# Supplementary Note: Substitutions in a 73-Residue Minibinder against a Knr4/Smi1-like Domain-Containing Protein

The target was a Knr4/Smi1-like domain-containing protein from *Burkholderia*; the sequence shown may be one domain of it.

Target sequence: MSIQFKRLGMSEAEIDQEERDSKRRFKASRRSEMIAVYHAPLPSAAELDQLEHQIGASLPLEYRQFLEAFNGGEPSGNLLWSGDREKVVNYLFSSTAPRSSTFSIMKNMEIYRKRFPSELICIGSAGGGDLILLSVKRDKVGGVYYWSHGLESESDGSGYWDNVELVSDSLSHFFDMLHD

Starting minibinder: MKKYEDMTRKEKYEESKKLYEKVSKWVEEEESEENPENIDIKEALKLLKESKEDGYGEDIGHDDLISYLDDLE

A model of the two together, with the target as the first chain:
């Protein structure tokens, strides 16, 4: 896998530079959150086992390996061709980011769990509030899906697949599809 | 304007998107002295925070706008 991932969050130095460039200060809570995300450790095996327990399924091997190596991040190539339009992948979520953070896998699962099929989990953010989903159950374990927020059904259940599109049969192939 | 909790999912998405675009444009253009569309800063902050927590906003972009508006308040 040749793709790289920029660490989520911001270091103190990055925040200080941004404050100088913008001539504006981060609120204390925002600064604290970004620093905590930046310093989130790579997950231990026990932490990934706990994540599987929380999800109620085993993580596909490639996804577990991704979390062990990178633990989320902004992909170096972030454009995805899907349907008739290029999509922007913003970042993939972290397993150890603070639970209150929108960079957290489990925070996003709390928000979106009942808004997409139960065999999928959310693993990333895409442009326009869209999501990158990963199959953890059934025939297509490891398949990567795109969730289109603007097409979301008003009712739970019956419309869950209407705004969900398979974009890759595997995470490694999904990463190979991302380009500059 | 309809109360946020009374909105459908589509309405929440569209209103969050409209507000985000409006505030982003204002912030980006650094318009001289005034709020160009008389944006109620307190109401905008409330909506941005609600939509972010509910999963209807742009992720990092929402946080940046909330920070900006808090500084004006």
């Amino acid at each position: 896998m040749s793709i790289q991932f920029k660490r989520l969050g911001m270091s103190e130095a990055e925040i200080d530079q941004e404050e100088r460039d913008s001539k504006r200060r981060f609120k204390a809570s925002r600064r604290s959150e970004m620093i905590a995300v930046y310093h989130a450790p790579l997950p231990s095996a026990a932490e990934l086992d706990q994540l599987e327990h929380q999800i109620g399924a085993s993580l596909p091997l490639e996804y577990r390996q991704f979390l062990e190596a990178f633990n989320g991040g902004e992909p170096s190539g972030n454009l995805l061709w899907s349907g008739d339009r290029e999509k922007v992948v913003n970042y993939l979520f972290s397993s150890t980011a603070p639970r209150s953070s929108t960079f957290s896998i489990m925070k996003n699962m709390e928000i979106y769990r009942k808004r997409f099929p139960s065999e999928l989990i959310c693993i990333g953010s895409a442009g326009g509030g869209d999501l990158i989903l990963l199959s953890v159950k059934r025939d297509k374990v490891g398949g990567v899906y795109y969730w289109s927020h603007g097409l979301e059904s008003e009712s739970d259940g019956s419309g869950y697949w209407d705004n969900v599109e398979l974009v890759s049969d595997s995470l490694s192939h999904f990463f190979d599809m991302l380009h500059d | 304007m309809k109360k946020y909790e009374d909105m459908t999912r589509k309405e929440k998405y569209e209103e969050s998107k409209k507000l985000y675009e409006k505030v982003s444009k204002w912030v980006e253009e650094e318009e001289s002295e005034e709020n160009p569309e008389n944006i109620d800063i307190k109401e905008a902050l409330k909506l941005l925070k609600e939509s972010k927590e509910d999963g209807y906003g742009e992720d990092i972009g929402h946080d940046d706008l909330i920070s900006y508006l808090d500084d004006l308040e």

Every structure and every outcome below was computed, not measured in a binding experiment, so whether any of these designs really binds is unknown.

## 1. Asp59→Gly / Tyr68→Ser

This double mutant of the starting design, the first incumbent, was predicted to end up binding just like it, and neither substitution was kept. Binder Asp59, in a loop, had hydrogen-bonded to target Ser125; Gly59 scarcely met that residue. Tyr68, in helix 3, had packed against target Arg24 and hydrogen-bonded to it through its backbone, and Ser68 largely lost both. Small new contacts, including Lys52 against Thr102 and Ser67 against Arg30, may have compensated.

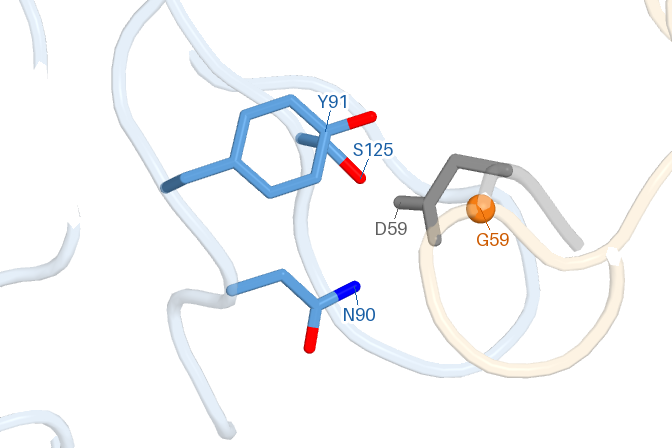
Close-up of Asp59→Gly near target Asn90, Tyr91 and Ser125, with the old side chain in gray, the new one in orange and the target's residues in blue. These views use one predicted model apiece and draw its polar contacts as dashes; some don't hold up in repeat predictions, and the text doesn't count them.

## 2. Asp64→Glu

Predicted affinity for the target after this substitution was essentially unchanged, and Asp64 was retained. In helix 3 of the incumbent, Asp64 formed a salt bridge with target Arg30. Glu64 kept the negative charge but, one methylene longer, held no steady contact with the target. The interface apparently did not depend on this salt bridge, perhaps because neighboring Asp63 also faced Arg30.

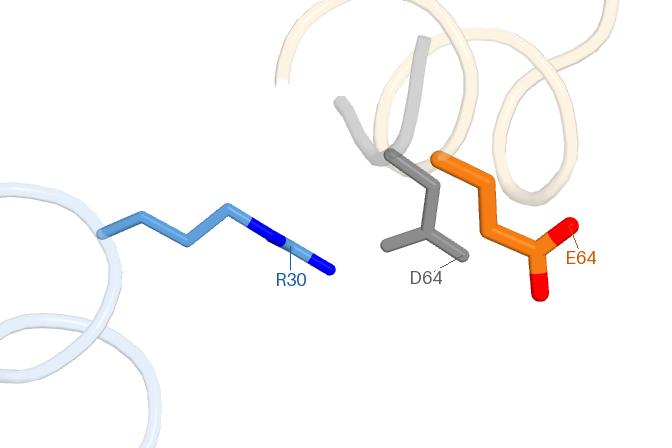
Close-up of Asp64→Glu beside target Arg30.

## 3. Glu58→Ile

With this substitution, binding was predicted to improve, and Ile58 was carried forward in a new incumbent. The side chain of loop residue Glu58 had hydrogen-bonded to the backbone of target Gly128 and packed against that glycine. Ile58 still packed there, while its backbone now paired with the backbones of Gly128 and Gly129. A plausible reason is that an uncharged side chain suited this glycine stretch better than a carboxylate, which pays a cost for losing water.

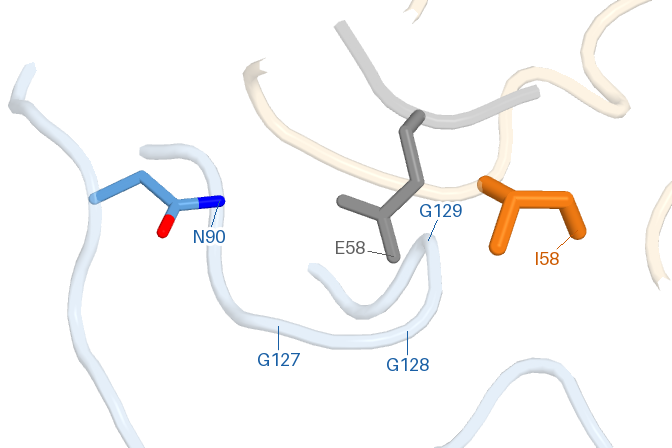
Close-up of Glu58→Ile near target Asn90, Gly127, Gly128 and Gly129.

## 4. Arg9→His / Asp64→Arg

This pair was predicted to be neutral for binding, so the incumbent stood. Arg9, in helix 1, formed salt bridges with target Glu152 and Asp156 and packed on Glu152 and Glu154, although it also lay near the like-charged Arg115. His9 gave up the salt bridges but packed on Arg115 and Glu152 and kept its backbone hydrogen bond to Glu154. Arg64 lost the bridge to target Arg30, while binder Asp71 gained one. Histidine can carry some positive charge, which may have helped it serve beside these acidic residues.

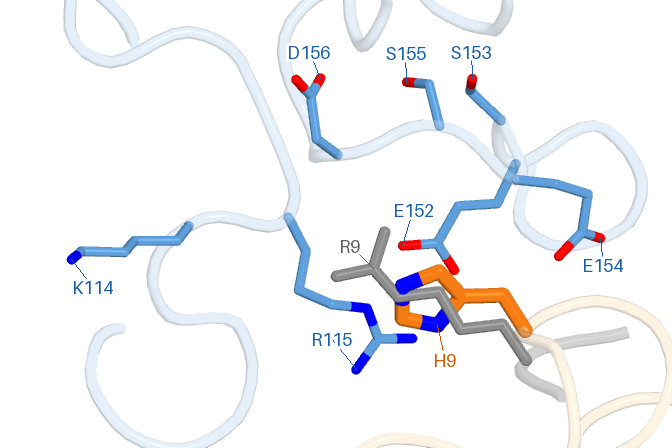
Close-up of Arg9→His near target Lys114, Arg115, Glu152, Ser153, Glu154, Ser155 and Asp156.

## 5. Tyr56→Trp / Asp70→Tyr

The double mutant was expected to bind more weakly than the incumbent, and both substitutions were dropped. Loop residue Tyr56 had packed on target Arg115 and His149; the larger Trp56 kept only His149. In helix 3, Asp70 had packed on target Lys27 and formed a salt bridge with it, whereas Tyr70 could only pack. Loss of a negative charge opposite a lysine is a reasonable partial explanation, but the two changes were not separated.

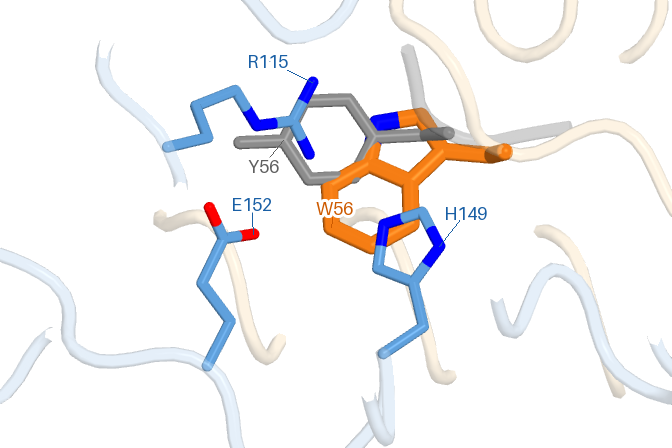
Close-up of Tyr56→Trp near target Arg115, His149 and Glu152.

## 6. Ile58→Val

For this mutant, predicted binding probably persisted unchanged, and Ile58 stayed. The backbone hydrogen bonds with target Gly128 and Gly129 survived, while the shorter valine no longer packed noticeably on Gly128. Both side chains are branched and nonpolar, so the substitution was mild, and the lost packing seems to have mattered little.

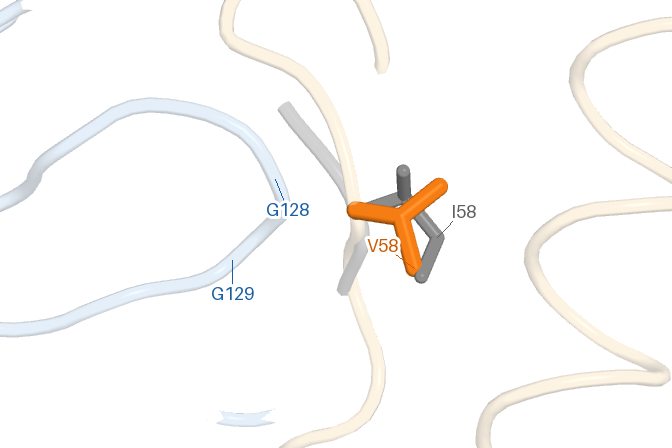
Close-up of Ile58→Val beside target Gly128 and Gly129.

## 7. Arg9→Ser

This substitution was predicted to leave a far weaker binder, and Arg9 was retained. The model no longer placed the mutant reliably on the target, so its contacts could not be compared residue by residue. What was at stake was Arg9's set of interactions with target Glu152, Ser153, Glu154 and Asp156. Serine is short and uncharged, and so could not replace a long cationic side chain among acidic residues.

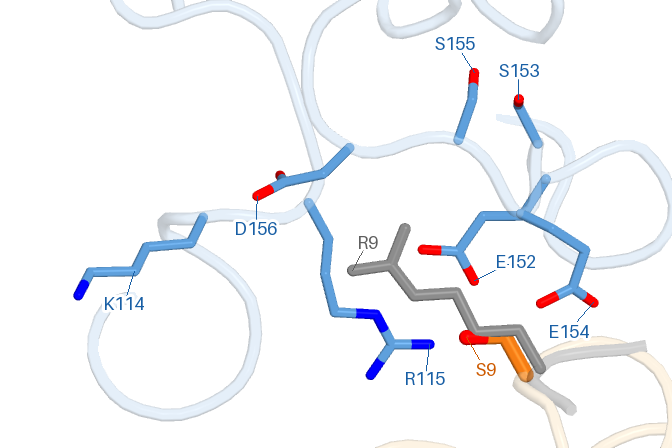
Close-up of Arg9→Ser near target Lys114, Arg115, Glu152, Ser153, Glu154, Ser155 and Asp156.

## 8. Gly57→Lys / Asp71→Thr

Predicted affinity improved after this pair of substitutions, and both entered the new incumbent. Loop residue Gly57 had made only marginal contact with target Tyr112 and Gly129; Lys57 hydrogen-bonded to target Thr102. At the end of helix 3, Asp71 had just grazed target Arg25, while Thr71 packed on Lys27. Both positions thus gained a contact, which may explain the result, though the contribution of each remained unresolved.

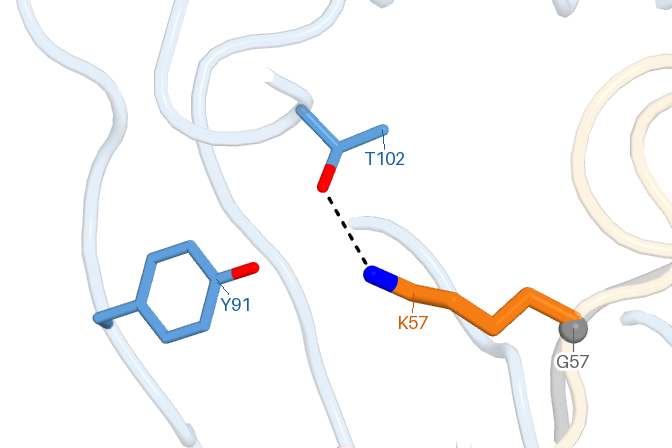
Close-up of Gly57→Lys near target Tyr91 and Thr102.

## 9. Glu50→Leu / Asp70→Glu

With this pair, binding was predicted to improve again, and both substitutions were carried forward. Residue 50, in helix 2, had no steady target contact before or after, so any effect of Leu50 would have been indirect. In helix 3, Asp70 had packed on target Lys27; Glu70 packed there and added a salt bridge. The longer acidic side chain may have reached the lysine more readily, but the gain cannot be assigned to either change alone.

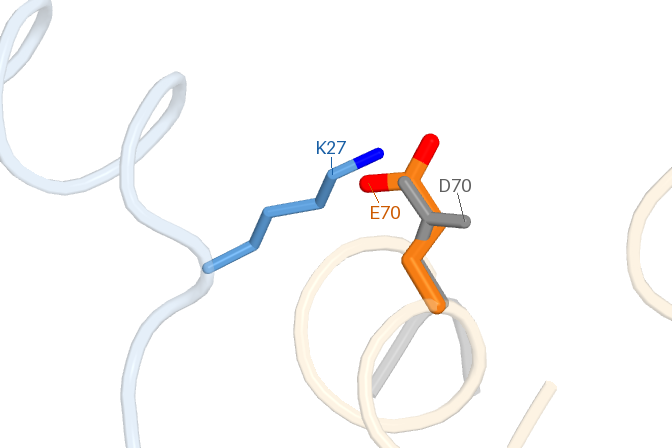
Close-up of Asp70→Glu beside target Lys27.

## 10. Glu70→Val

This substitution was predicted to be strongly unfavorable for binding, and Glu70 was retained. The model gave no dependable placement for the mutant, leaving no new contacts to interpret. Valine could not have formed the salt bridge that Glu70 made with target Lys27, which fits the direction of the change. The loss of one surface salt bridge does not obviously account for its size.

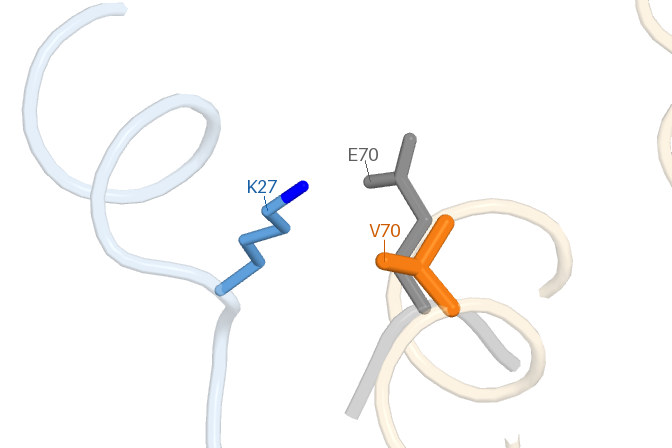
Close-up of Glu70→Val near target Lys27, with the variant laid onto the earlier design's pose.

## 11. Gly55→Ala

The mutant was expected to bind more weakly than the incumbent, and Gly55 stayed. The backbone of this loop residue had hydrogen-bonded to target Tyr112 and Arg115. Ala55 packed on Ile111 and Tyr112, and its backbone hydrogen bond went to His149 instead. Nearby, Tyr56 lost a hydrogen bond to Arg115. Even a methyl group may have been too much side chain for a loop lying this close to the target.

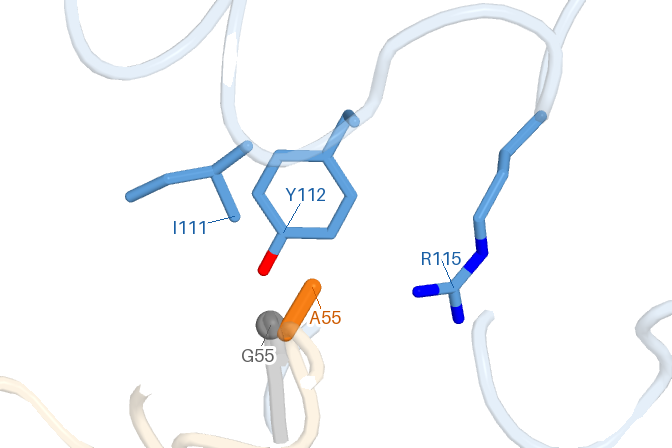
Close-up of Gly55→Ala near target Ile111, Tyr112 and Arg115.

## 12. Arg9→Gln / Ile58→Ala

For this double mutant, predicted binding probably deteriorated severely, and the incumbent was unchanged. Gln9 kept hydrogen bonds around target Ser153, Glu154 and Ser155 but lost the salt bridge to Glu152. Ala58 kept its backbone pairing with Gly129 but not the packing on Gly128. Elsewhere, Lys57 lost its hydrogen bond to Thr102. Glutamine's lack of charge offers one likely reason, although this pair alone could not divide the blame.

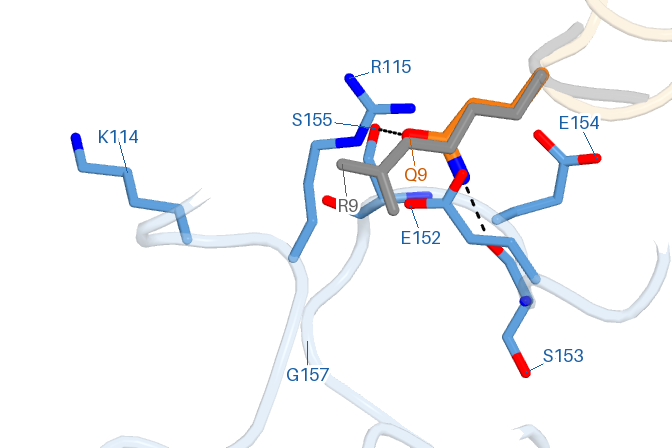
Close-up of Arg9→Gln near target Lys114, Arg115, Glu152, Ser153, Glu154, Ser155 and Gly157.

## 13. Tyr68→His

This substitution was predicted to yield a binder equivalent to the incumbent, and Tyr68 was kept. In helix 3, Tyr68 had packed on target Arg24; the side chain of His68 instead hydrogen-bonded to the backbone of Arg25. Thr71 also came to pack on Arg25, while Val27 lost a backbone hydrogen bond to Arg24. These modest exchanges may simply have balanced.

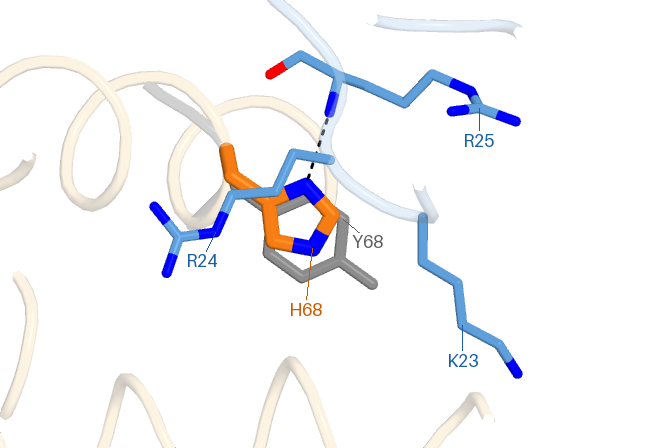
Close-up of Tyr68→His near target Lys23, Arg24 and Arg25.

## 14. Glu70→Lys

Predicted affinity for the target was reduced after this substitution, and Glu70 remained. Lys70 still packed on target Lys27, but the salt bridge was gone and two positive charges now sat close together. New salt bridges from Arg9 to Asp156 and from Glu53 to Lys107 did not make up the difference. Like-charge repulsion is the simplest explanation.

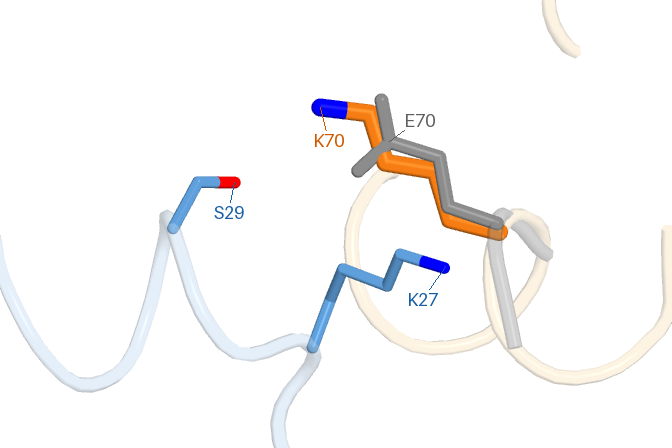
Close-up of Glu70→Lys near target Lys27 and Ser29.

## 15. Ile58→Thr

With this substitution, binding was predicted to improve, and Thr58 was carried forward in place of Ile58. The contacts do not explain why: Ile58 had packed on target Gly128 and paired with the backbone of Gly129, whereas Thr58 only skimmed both glycines. Asp63 gained a salt bridge with target Arg30, but Tyr56 lost its hydrogen bond to Arg115.

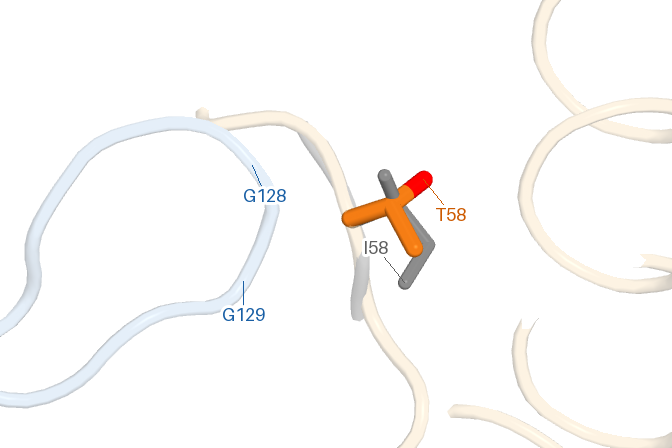
Close-up of Ile58→Thr beside target Gly128 and Gly129.

## 16. Arg9→Gln

This substitution, now tested alone, was predicted to be highly unfavorable for binding, and Arg9 was kept. Gln9 still hydrogen-bonded to the backbone of target Ser153, and its own backbone to Glu154, but the salt bridge to Glu152 and the packing on Glu152 and Glu154 disappeared. Tyr56 also stopped packing on His149. A neutral side chain again seems a poor substitute for a cationic one in this acidic patch.

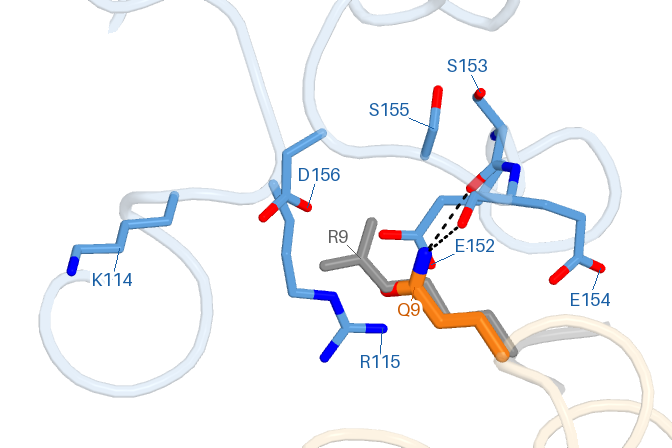
Close-up of Arg9→Gln near target Lys114, Arg115, Glu152, Ser153, Glu154, Ser155 and Asp156.

## Final design

The last incumbent, and the best design overall, combined Glu50→Leu, Gly57→Lys, Glu58→Thr, Asp70→Glu and Asp71→Thr. It was predicted to bind far better than the starting design.

Final minibinder: MKKYEDMTRKEKYEESKKLYEKVSKWVEEEESEENPENIDIKEALKLLKLSKEDGYKTDIGHDDLISYLETLE

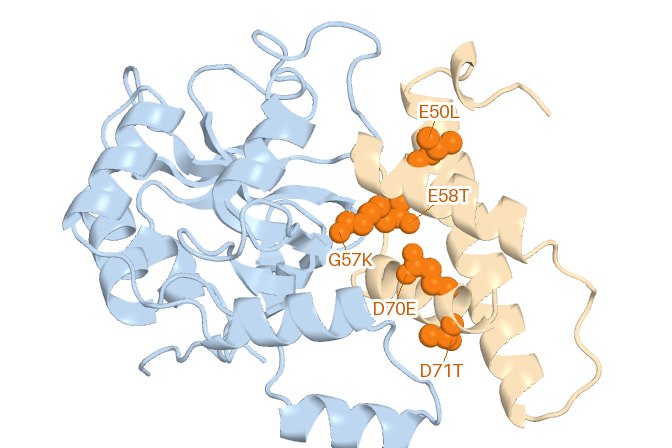
The whole final complex, with the target in pale blue, the binder in pale orange and the side chains that differ from the start as orange spheres.

## What this target wants from a binder

The predictions favor a positively charged side chain at position 9, facing target Glu152, Ser153, Glu154 and Asp156. Arginine served best: serine failed badly, as did glutamine even when tested alone. Histidine was tolerated, though only in combination with a change at position 64.

At position 70, they favor an acidic side chain opposite target Lys27. Lysine was worse and valine much worse; tyrosine also fared poorly, but alongside Tyr56→Trp. Glutamate's advantage over aspartate is uncertain, because it arrived together with Leu50.

Position 55, close to target Tyr112 and Arg115, is best left as glycine. Tyr56, which packs on target Arg115 and His149, is worth keeping, although its replacement by tryptophan was never isolated.

Beside target Gly128 and Gly129, position 58 favored uncharged side chains over the original glutamate. Isoleucine and valine were equivalent and threonine better, for reasons the contacts leave open; alanine was tried only alongside a damaging change. Lys57, reaching Thr102, and Thr71, packing on Lys27, look useful as a pair.

Positions 64 and 68 were more forgiving. Losing the salt bridge from Asp64 to Arg30 cost little, and histidine could replace Tyr68. The main things to avoid are removing the positive charge at position 9, placing a positive or nonpolar side chain at position 70, and adding bulk at position 55.